Biochemist: The target is the bifunctional protein PyrR from Chitinivibrio alkaliphilus: MQTGRTVMNSKEIEQCIRRISLQIVEEEPAPEGLALVGIQTRGVWLAQEIRNNIESFENISLPLGVLDTTLYRDDYRYSAAGSPARETDIPFNISRKNLILVDDILHTGRTIRAALDALMDMGRPGTVRLAVLVDRGQREIPIQPDYSGRIISTVARENTLRLFCSTVDKVETAVQILPREGQ

The starting design is a 73-residue minibinder: MKYLVYIEYIDGYRFELYVDDDDDDDDDEDKDVHVEIRFYDGDEILYTLSIDIPKRNVRRLFRRQIRRFLAQQ

A model of the two together, with the target as the first chain:
Amino acid sequence: MQTGRTVMNSKEIEQCIRRISLQIVEEEPAPEGLALVGIQTRGVWLAQEIRNNIESFENISLPLGVLDTTLYRDDYRYSAAGSPARETDIPFNISRKNLILVDDILHTGRTIRAALDALMDMGRPGTVRLAVLVDRGQREIPIQPDYSGRIISTVARENTLRLFCSTVDKVETAVQILPREGQ
Amino acid sequence: MKYLVYIEYIDGYRFELYVDDDDDDDDDEDKDVHVEIRFYDGDEILYTLSIDIPKRNVRRLFRRQIRRFLAQQ
């Protein structure tokens, strides 16, 4: 059950995703080199939605990879016994591709930095552009998205933004503001 | 068919690299192959990475992944 304050409902999210998808297609002169990489977990959901739109618009097949950034975060420690195994699965060669890296919410930029480190260990993409559904500001690293659905810069420090996805969270798709702890 | 190509034991961890070779078998080092790297602590799998890369880059990818993992410990 969602207990936060809704700032984007499912229709608004769908409209943002459609706009991001159109922007990507309009700016990509050679869609044969285009590929998506979603950051686990909700970035993968978003990447799949973007892929569905682009494949429909252009009648093409668009590669999509799944990226886990855990090994590349500066706060990573293994010692959590019993945690499910983490997975990266990118079933294509990323070198010379025009990658669209996808995450749900851009905050400090630390997750994006980790994702970029992971990608550069795996190959040498031609370009990497960043698509996010929400940019909430309050950067700690100089990272800027190439595409964003909405900028929500009024989130107080004691609150967080969270994307709920119907297929992941089993509730209606929405972006909500929630208290940071114990909520 | 996946087959084990590299295995390393370092600091109590085990790292395994598998290649999925369709045996259309050509000696082209620039040909993309599908690889899978598994990271273990004892019998527990911690992480799996699967990706397509040129055959000539397989060993280097393996070593980079091991270095990244160990640096985080």
């Amino acid at each position: 059950m969602q207990t936060g304050r809704t700032v984007m409902n499912s229709k608004e999210i769908e409209q943002c995703i459609r706009r991001i998808s159109l922007q990507i297609v309009e700016e990509e002169p050679a869609p044969e080199g285009l590929a998506l990489v979603g950051i686990q977990t909700r970035g993968v959901w978003l990447a799949q939605e973007i892929r569905n739109n682009i494949e429909s618009f252009e009648n093409i097949s668009l590669p999509l990879g799944v990226l886990d950034t855990t090994l590349y975060r500066d706060d990573y420690r293994y010692s959590a016994a019993g945690s499910p195994a983490r997975e990266t699965d990118i079933p294509f060669n990323i070198s010379r591709k025009n990658l669209i890296l996808v995450d749900d919410i851009l905050h400090t930029g630390r997750t994006i930095r980790a994702a970029l480190d992971a990608l550069m260990d795996m190959g040498r993409p031609g370009t990497v552009r960043l698509a996010v559904l929400v940019d909430r500001g309050q950067r700690e690293i100089p990272i800027q998205p190439d595409y964003s659905g909405r900028i929500i810069s009024t989130v107080a420090r004691e609150n967080t933004l969270r994307l709920f996805c119907s297929t992941v969270d089993k509730v209606e798709t929405a972006v909500q503001i929630l208290p940071r702890e114990g909520q | 068919m996946k087959y084990l190509v590299y295995i390393e034991y370092i600091d109590g961890y085990r790292f395994e690299l598998y290649v999925d070779d369709d045996d259309d078998d050509d000696d082209d080092e620039d040909k993309d192959v599908h690889v899978e790297i598994r990271f273990y602590d004892g019998d527990e799998i911690l992480y799996t990475l699967s990706i397509d890369i040129p055959k000539r880059n397989v060993r280097r990818l393996f070593r980079r992944q091991i270095r990244r993992f160990l640096a985080q410990q």

How does it sit?

Structural biologist: Every structure and binding effect here is a prediction, not a measurement. The binder's fourth strand pairs with the target's strand through backbone hydrogen bonds to target Arg86, Thr88 and Ile90. The binder's helix lies against target Leu71, Tyr72, Asp121 and Met122. This is our initial working design.

Biochemist: What happens with aspartate in place of Glu44, arginine in place of Ile53 and lysine in place of Pro54?

Structural biologist: On the fourth strand, Glu44 hydrogen-bonds to target Tyr78, while Ile53 and Pro54 graze target Met122 and Asn93. Predicted affinity is much lower. No reliable pose emerges; a charge beside greasy Met122 may be unwelcome, but the substitutions cannot be separated.

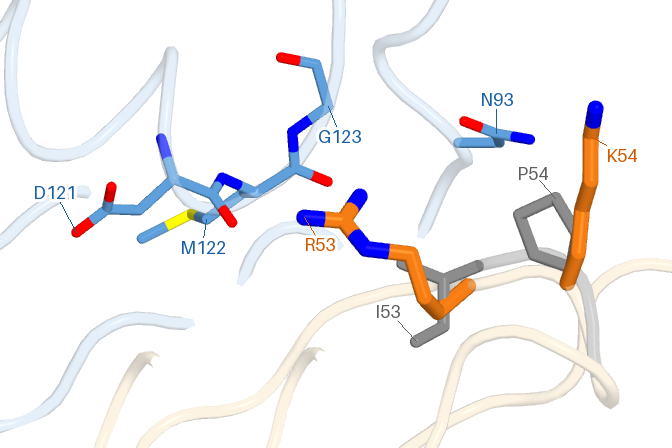
Lysine at 54 and arginine at 53, overlaid on the earlier pose near target Asn93 and Met122, with old side chains gray, new ones orange and target residues blue. Here and below, any dashes link polar atoms that lie close in one sampled model; only those that persist from model to model count as bonds in the text.

Biochemist: And tyrosine in place of both Asp32 and Leu49, with lysine in place of Arg68?

Structural biologist: Asp32, on the third strand, hydrogen-bonds to target Asn93. Leu49 rests on target Thr88 and Met122, and helical Arg68 lies on target Tyr72 and salt-bridges target Asp121. This variant has far lower predicted affinity. Its placement is uncertain; tyrosine might crowd position 49, or lysine might poorly replace arginine's flat, charged tip.

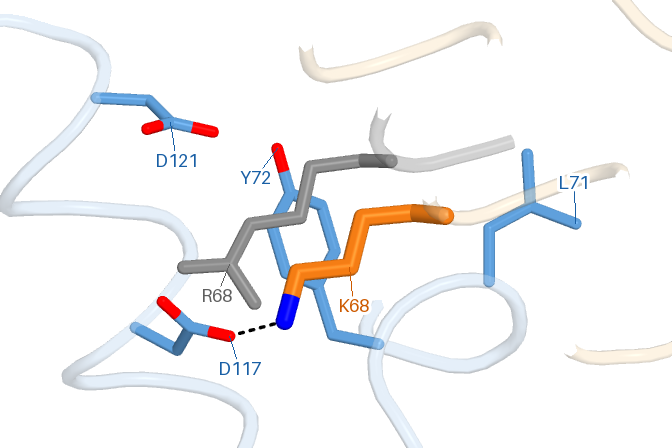
Lysine in place of Arg68, with target Tyr72, Asp117 and Asp121.

Biochemist: How about tyrosine in place of Phe69 and glutamate in place of Gln73?

Structural biologist: Phe69, in the helix, contacts target Leu71; terminal Gln73 skims target Tyr76 and Tyr78. Predicted affinity is sharply lower. Tyr69 still meets Leu71, Glu73 finds no steady partner, and binder Tyr47 loses target Glu87. These small shifts hardly explain the drop.

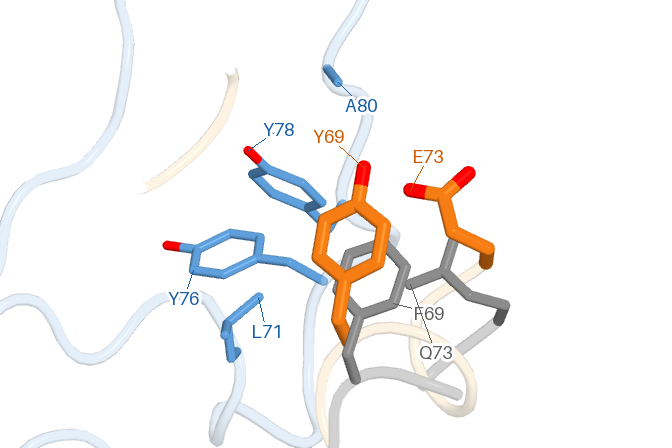
Tyrosine at 69 and glutamate at 73, with target Leu71, Tyr76 and Tyr78.

Biochemist: What of phenylalanine in place of Asp41 and leucine in place of Ile45?

Structural biologist: These strand residues only brush target Tyr78 and Ala85, respectively. Predicted affinity is about the same. Both replacements settle against those partners, so extra contact here seems to add little. Neither is kept.

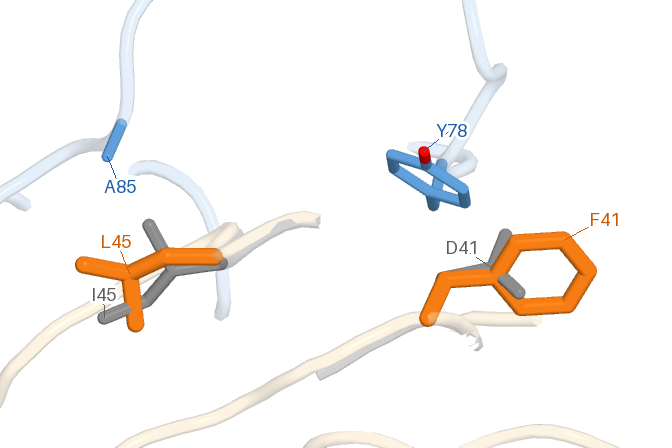
Phenylalanine at 41 and leucine at 45, with target Tyr78 and Ala85.

Biochemist: Suppose we put arginine in place of Tyr47, phenylalanine in place of Ile51 and lysine in place of Arg64?

Structural biologist: On the pairing strand, Tyr47 contacts target Asp68, Leu71, Arg86 and Glu87 and hydrogen-bonds to target Thr88, while Ile51 meets target Ile90 and Met122. Arg64 grazes target Met120 and Asp121. The result is much lower predicted affinity. There is no dependable pose, plausibly because arginine cannot fill the ring's niche, though Phe51 could also crowd its neighbors.

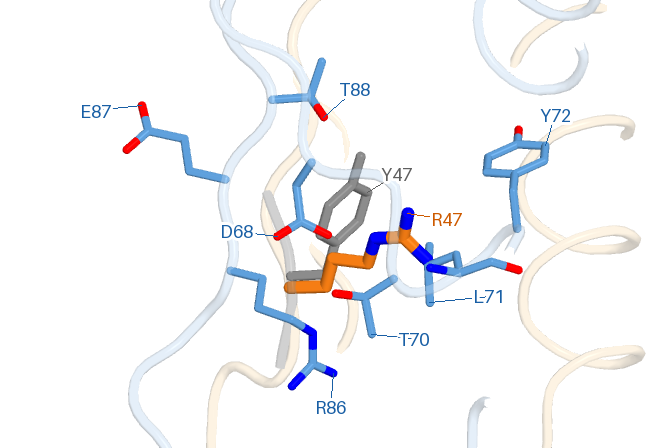
Arginine in place of Tyr47, overlaid on the earlier pose among target Asp68, Leu71, Arg86 and Thr88.

Biochemist: And leucine in place of Asp41, with arginine in place of Gln72?

Structural biologist: Asp41 skims target Tyr78, and Gln72, at the helix's end, touches target Leu71 and Tyr76. Predicted affinity is essentially unchanged. Leu41 remains peripheral. Arg72 hydrogen-bonds to the backbone of target Tyr72 but approaches target Arg113, whose like charge may offset the gain. The working design stands.

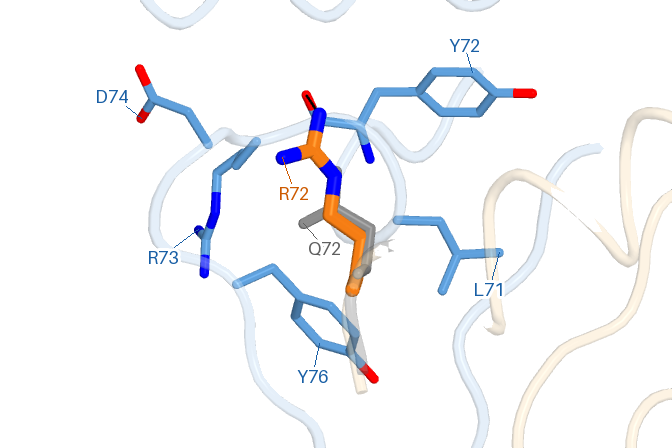
Arginine in place of Gln72, with target Leu71, Tyr72 and Tyr76.

Biochemist: What about alanine in place of Ser50 and threonine in place of Pro54?

Structural biologist: Ser50 pairs its backbone with target Thr88 and Ile90 and lies against target Asp89; Pro54 grazes target Asn93. Predicted affinity is far lower. The binder has no clear placement. Losing a hydroxyl beside an acid could matter, as could losing proline's rigidity.

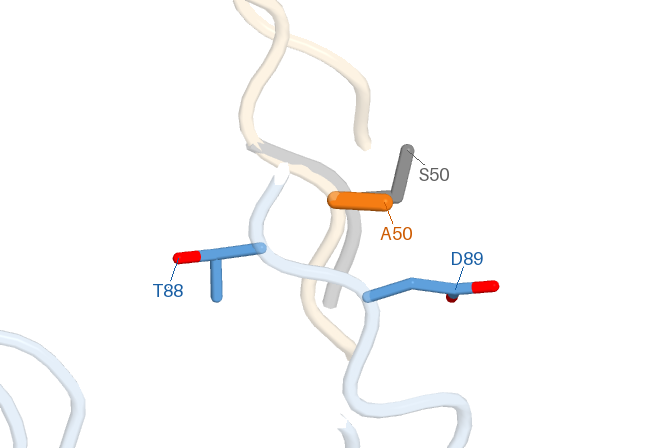
Alanine in place of Ser50, overlaid on the earlier pose by target Thr88 and Asp89.

Biochemist: And asparagine in place of Asp32, with leucine in place of Ser50?

Structural biologist: Those residues face target Asn93 and Asp89, respectively. Here predicted affinity is much lower. Both replacements keep the old contacts, and binder Gln73 even gains target Tyr78, so contacts offer no explanation. Perhaps leucine suits the acidic surroundings poorly.

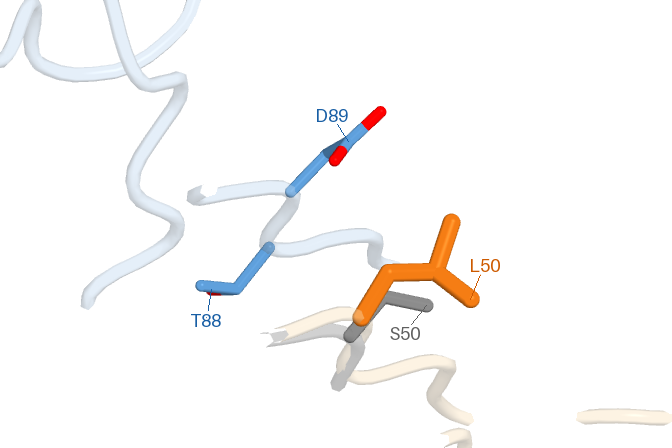
Leucine in place of Ser50, with target Thr88 and Asp89.

Biochemist: How does it fare with phenylalanine in place of Tyr13, glutamine in place of Tyr47 and leucine in place of Ile51?

Structural biologist: Tyr13, on the second strand, has no steady target contact; Tyr47 spans target Leu71 and Arg86, and Ile51 meets target Ile90 and Met122. Predicted affinity is substantially lower. No trustworthy pose remains. Losing the ring at 47 is again a suspect, but again position 51 changes too.

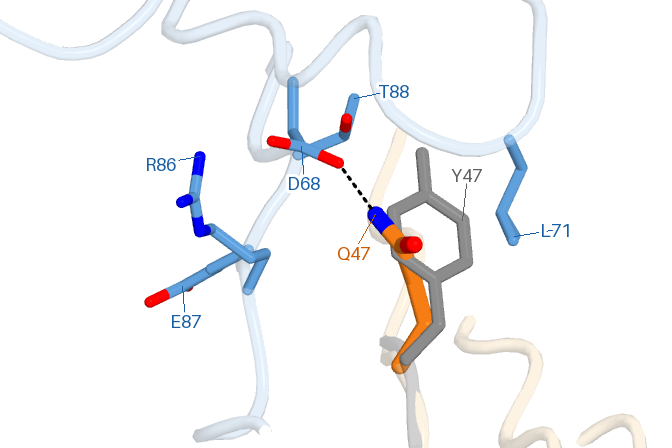
Glutamine in place of Tyr47, with target Asp68, Leu71, Arg86 and Thr88.

Biochemist: What about tyrosine in place of Asp32, lysine in place of Leu46 and valine in place of Ile51?

Structural biologist: Asp32 bonds to target Asn93, Leu46 leans on target Tyr78 while its backbone pairs with target Arg86, and Ile51 touches target Ile90 and Met122. Predicted affinity is lower. Tyr32 adds a hydrogen bond to target Ser95, and Lys46 trades Tyr78 for the backbone of target Ala80 and Ser83. Val51 loses Ile90, and binder Phe39 loses target Leu71. The new polar bonds may not repay the lost hydrophobic packing.

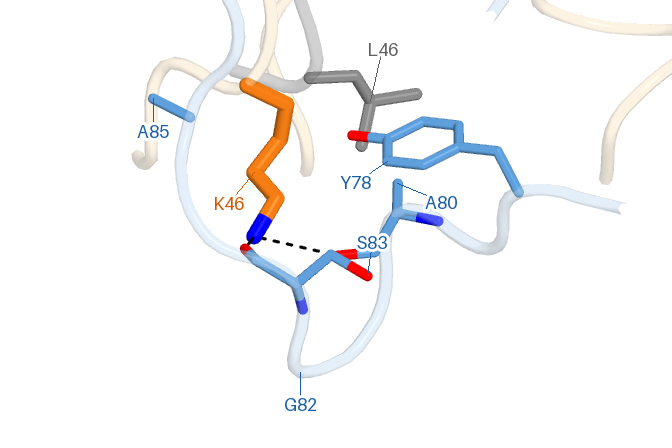
Lysine in place of Leu46, with target Tyr78, Ala80 and Ser83.

Biochemist: And alanine in place of Tyr13, with valine in place of Ser50?

Structural biologist: Tyr13 has no regular target partner, and Ser50 adjoins target Asp89. The variant's predicted affinity is far lower. Its pose is unresolved. Another nonpolar residue at 50 may be responsible, although removing Tyr13's ring could disturb the binder's fold.

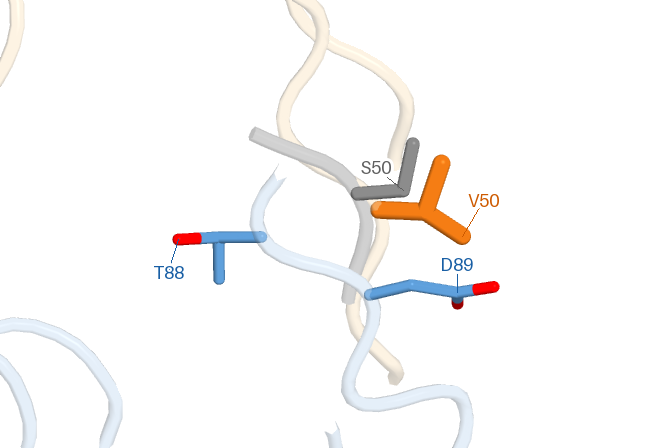
Valine in place of Ser50, with target Thr88 and Asp89.

Biochemist: What follows from lysine in place of Glu36, arginine in place of Ser50 and methionine in place of Gln65?

Structural biologist: Glu36, on the third strand, lacks steady target contact, Ser50 sits by target Asp89, and helical Gln65 hydrogen-bonds to target Tyr72. Predicted affinity is higher. Arg50 preserves the strand pairing and salt-bridges target Glu87, Met65 lies against target Leu71, and Lys36 stays uninvolved. Binder Leu49 loses target Met122. Charge complementarity and hydrophobic packing could both contribute, and all three substitutions enter the working design.

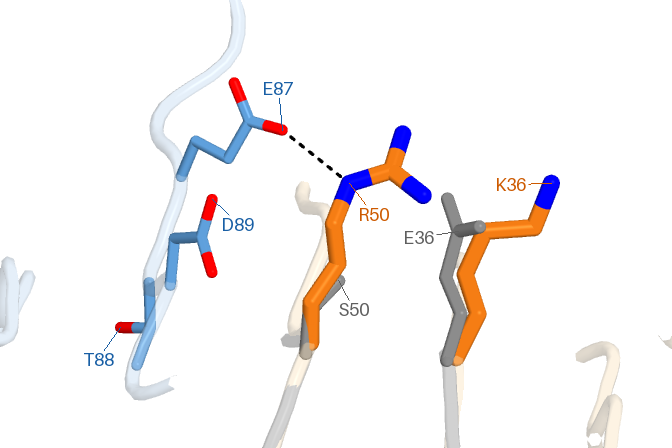
Arginine at 50 and lysine at 36, with target Glu87, Thr88 and Asp89.

Biochemist: From there, what about asparagine in place of Asp32, arginine in place of Leu49 and glutamine in place of Met65?

Structural biologist: The current residues touch target Asn93, Thr88 and Leu71, respectively. Predicted affinity is much lower. No convincing pose appears. Glutamine at 65 was compatible with the starting pose, so I suspect a bulky charge fits badly at 49, though Asn32 may contribute.

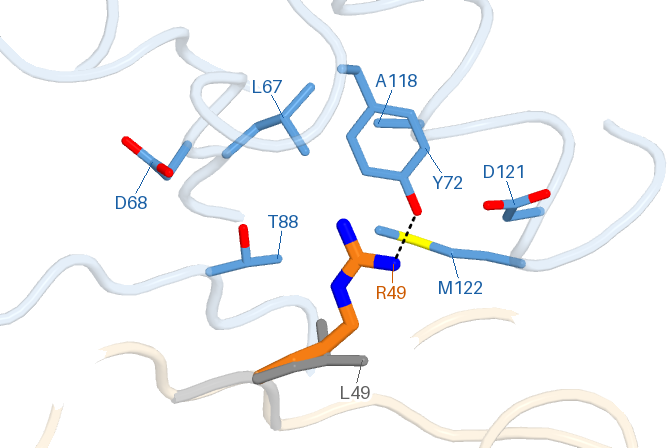
Arginine in place of Leu49, with target Thr88, Asp121 and Met122.

Biochemist: And glutamate in place of Asp41, with arginine in place of Phe69?

Structural biologist: Asp41 now skims target Ala80, and Phe69 contacts target Leu71 and Tyr78. There is little change in predicted affinity. Glu41 has no steady partner. Arg69 loses Tyr78 but keeps Leu71, which binder Arg68 also reaches, so arginine's hydrocarbon stem may stand in for the ring. Neither substitution is retained.

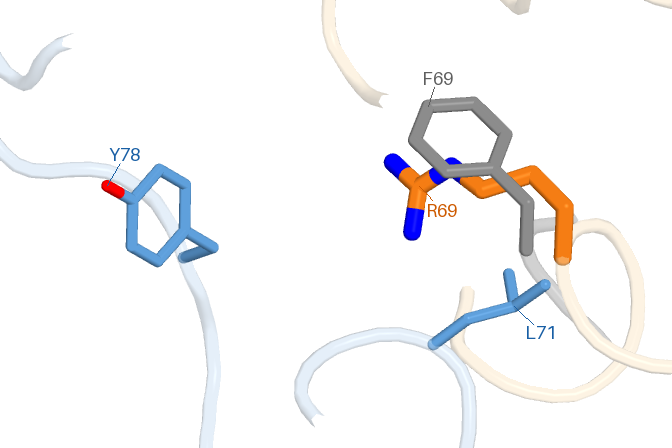
Arginine in place of Phe69, with target Leu71 and Tyr78.

Biochemist: What about glutamine in place of Asp32, histidine in place of Arg64 and tryptophan in place of Gln72?

Structural biologist: Asp32 bonds to target Asn93, Arg64 now salt-bridges target Asp121, and Gln72 hydrogen-bonds to the backbone of target Thr70, Leu71 and Arg73. Predicted affinity is far lower. Gln32 retains Asn93, but His64 reduces the salt bridge to a hydrogen bond, and Trp72 swaps its backbone bonds for packing on target Tyr76. Those polar losses probably matter.

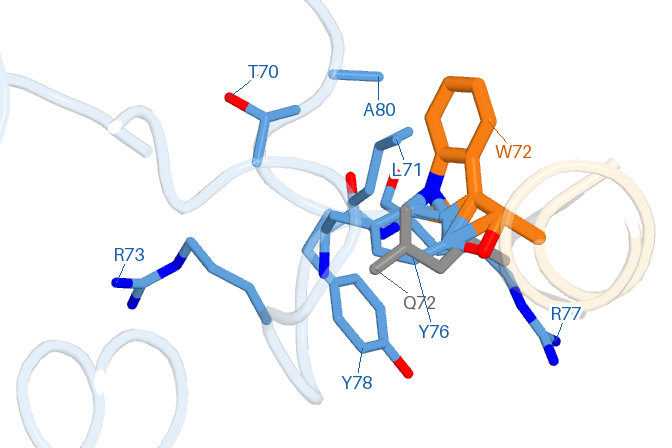
Tryptophan in place of Gln72, with target Thr70, Leu71, Arg73 and Tyr76.

Biochemist: And alanine in place of Leu49, with serine in place of both Asp52 and Pro54?

Structural biologist: Leu49 touches target Thr88, Asp52 lies on target Pro91 and Phe92 with a backbone bond to target Ile90, and Pro54 grazes target Asn93. Predicted affinity stays about level. The replacements keep those contacts, suggesting that small residues suffice here. The working design is unchanged.

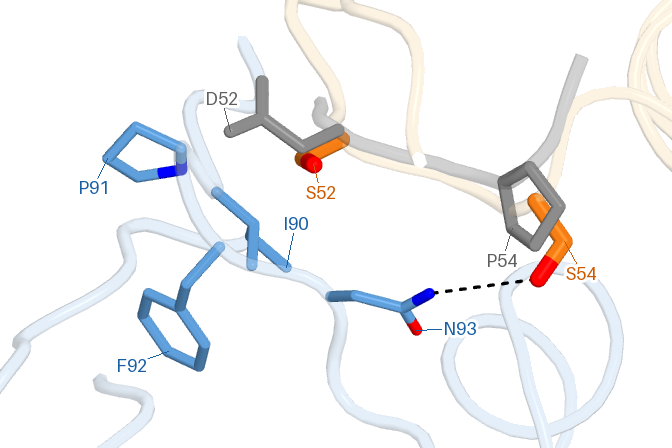
Serine at 52 and 54, with target Ile90, Pro91, Phe92 and Asn93.

Biochemist: What about lysine in place of Glu44 and valine in place of Asp52?

Structural biologist: Glu44 now has no steady target contact, and Asp52 adjoins target Ile90, Pro91 and Phe92. This variant has higher predicted affinity. Lys44 hydrogen-bonds to the backbone of target Ala80. Val52 gives up the Ile90 backbone bond but packs against Pro91, Phe92 and Asn93. Strand-favoring, nonpolar valine plausibly suits those rings, though either substitution could drive the gain. Both are kept.

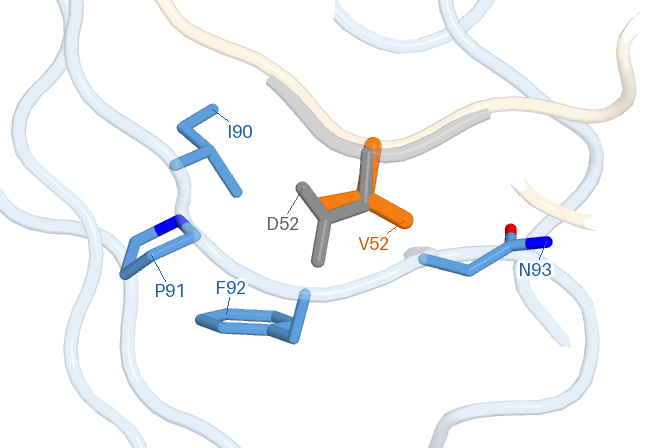
Valine in place of Asp52, with target Pro91, Phe92 and Asn93.

Biochemist: Which design is best overall?

Structural biologist: That last variant, carrying Lys36, Lys44, Arg50, Val52 and Met65. Its interface is confidently modelled, and its predicted affinity is much higher than the starting design's.

Its sequence is: MKYLVYIEYIDGYRFELYVDDDDDDDDDEDKDVHVKIRFYDGDKILYTLRIVIPKRNVRRLFRRMIRRFLAQQ

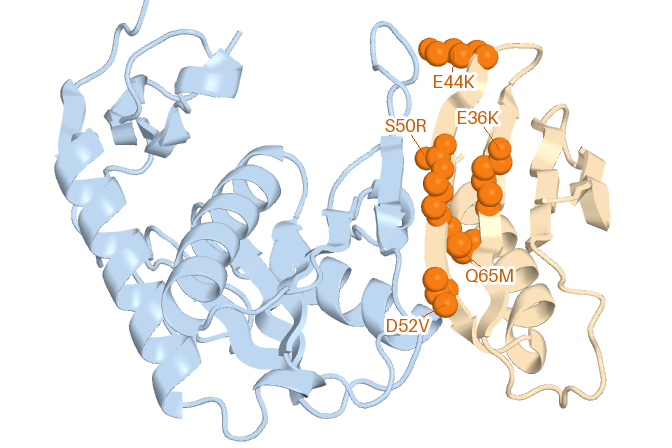
The final complex, with the target pale blue, the binder pale orange and side chains that differ from the start as orange spheres.

Biochemist: So what does this target want from a binder?

Structural biologist: The predictions favor a strand paired with target Arg86 through Ile90, carrying Tyr47 against target Leu71 and Arg86, with hydrophobic Leu46, Ile51 and Val52 against target Tyr78, Met122 and Phe92, respectively. They favor positive charge facing the acids: Arg50 by target Glu87, and Arg64 and Arg68 by target Asp121. Binder Gln72 and Lys44 supply hydrogen bonds to the target's backbone, and Phe39 and Phe69 cover target Leu71. Position 41 appears tolerant.

They disfavor nonpolar residues at 50, tyrosine or arginine at 49, tryptophan at 72, and replacing Asp32, Tyr47 or Ile51. Because substitutions always come in groups, each preference remains an inference.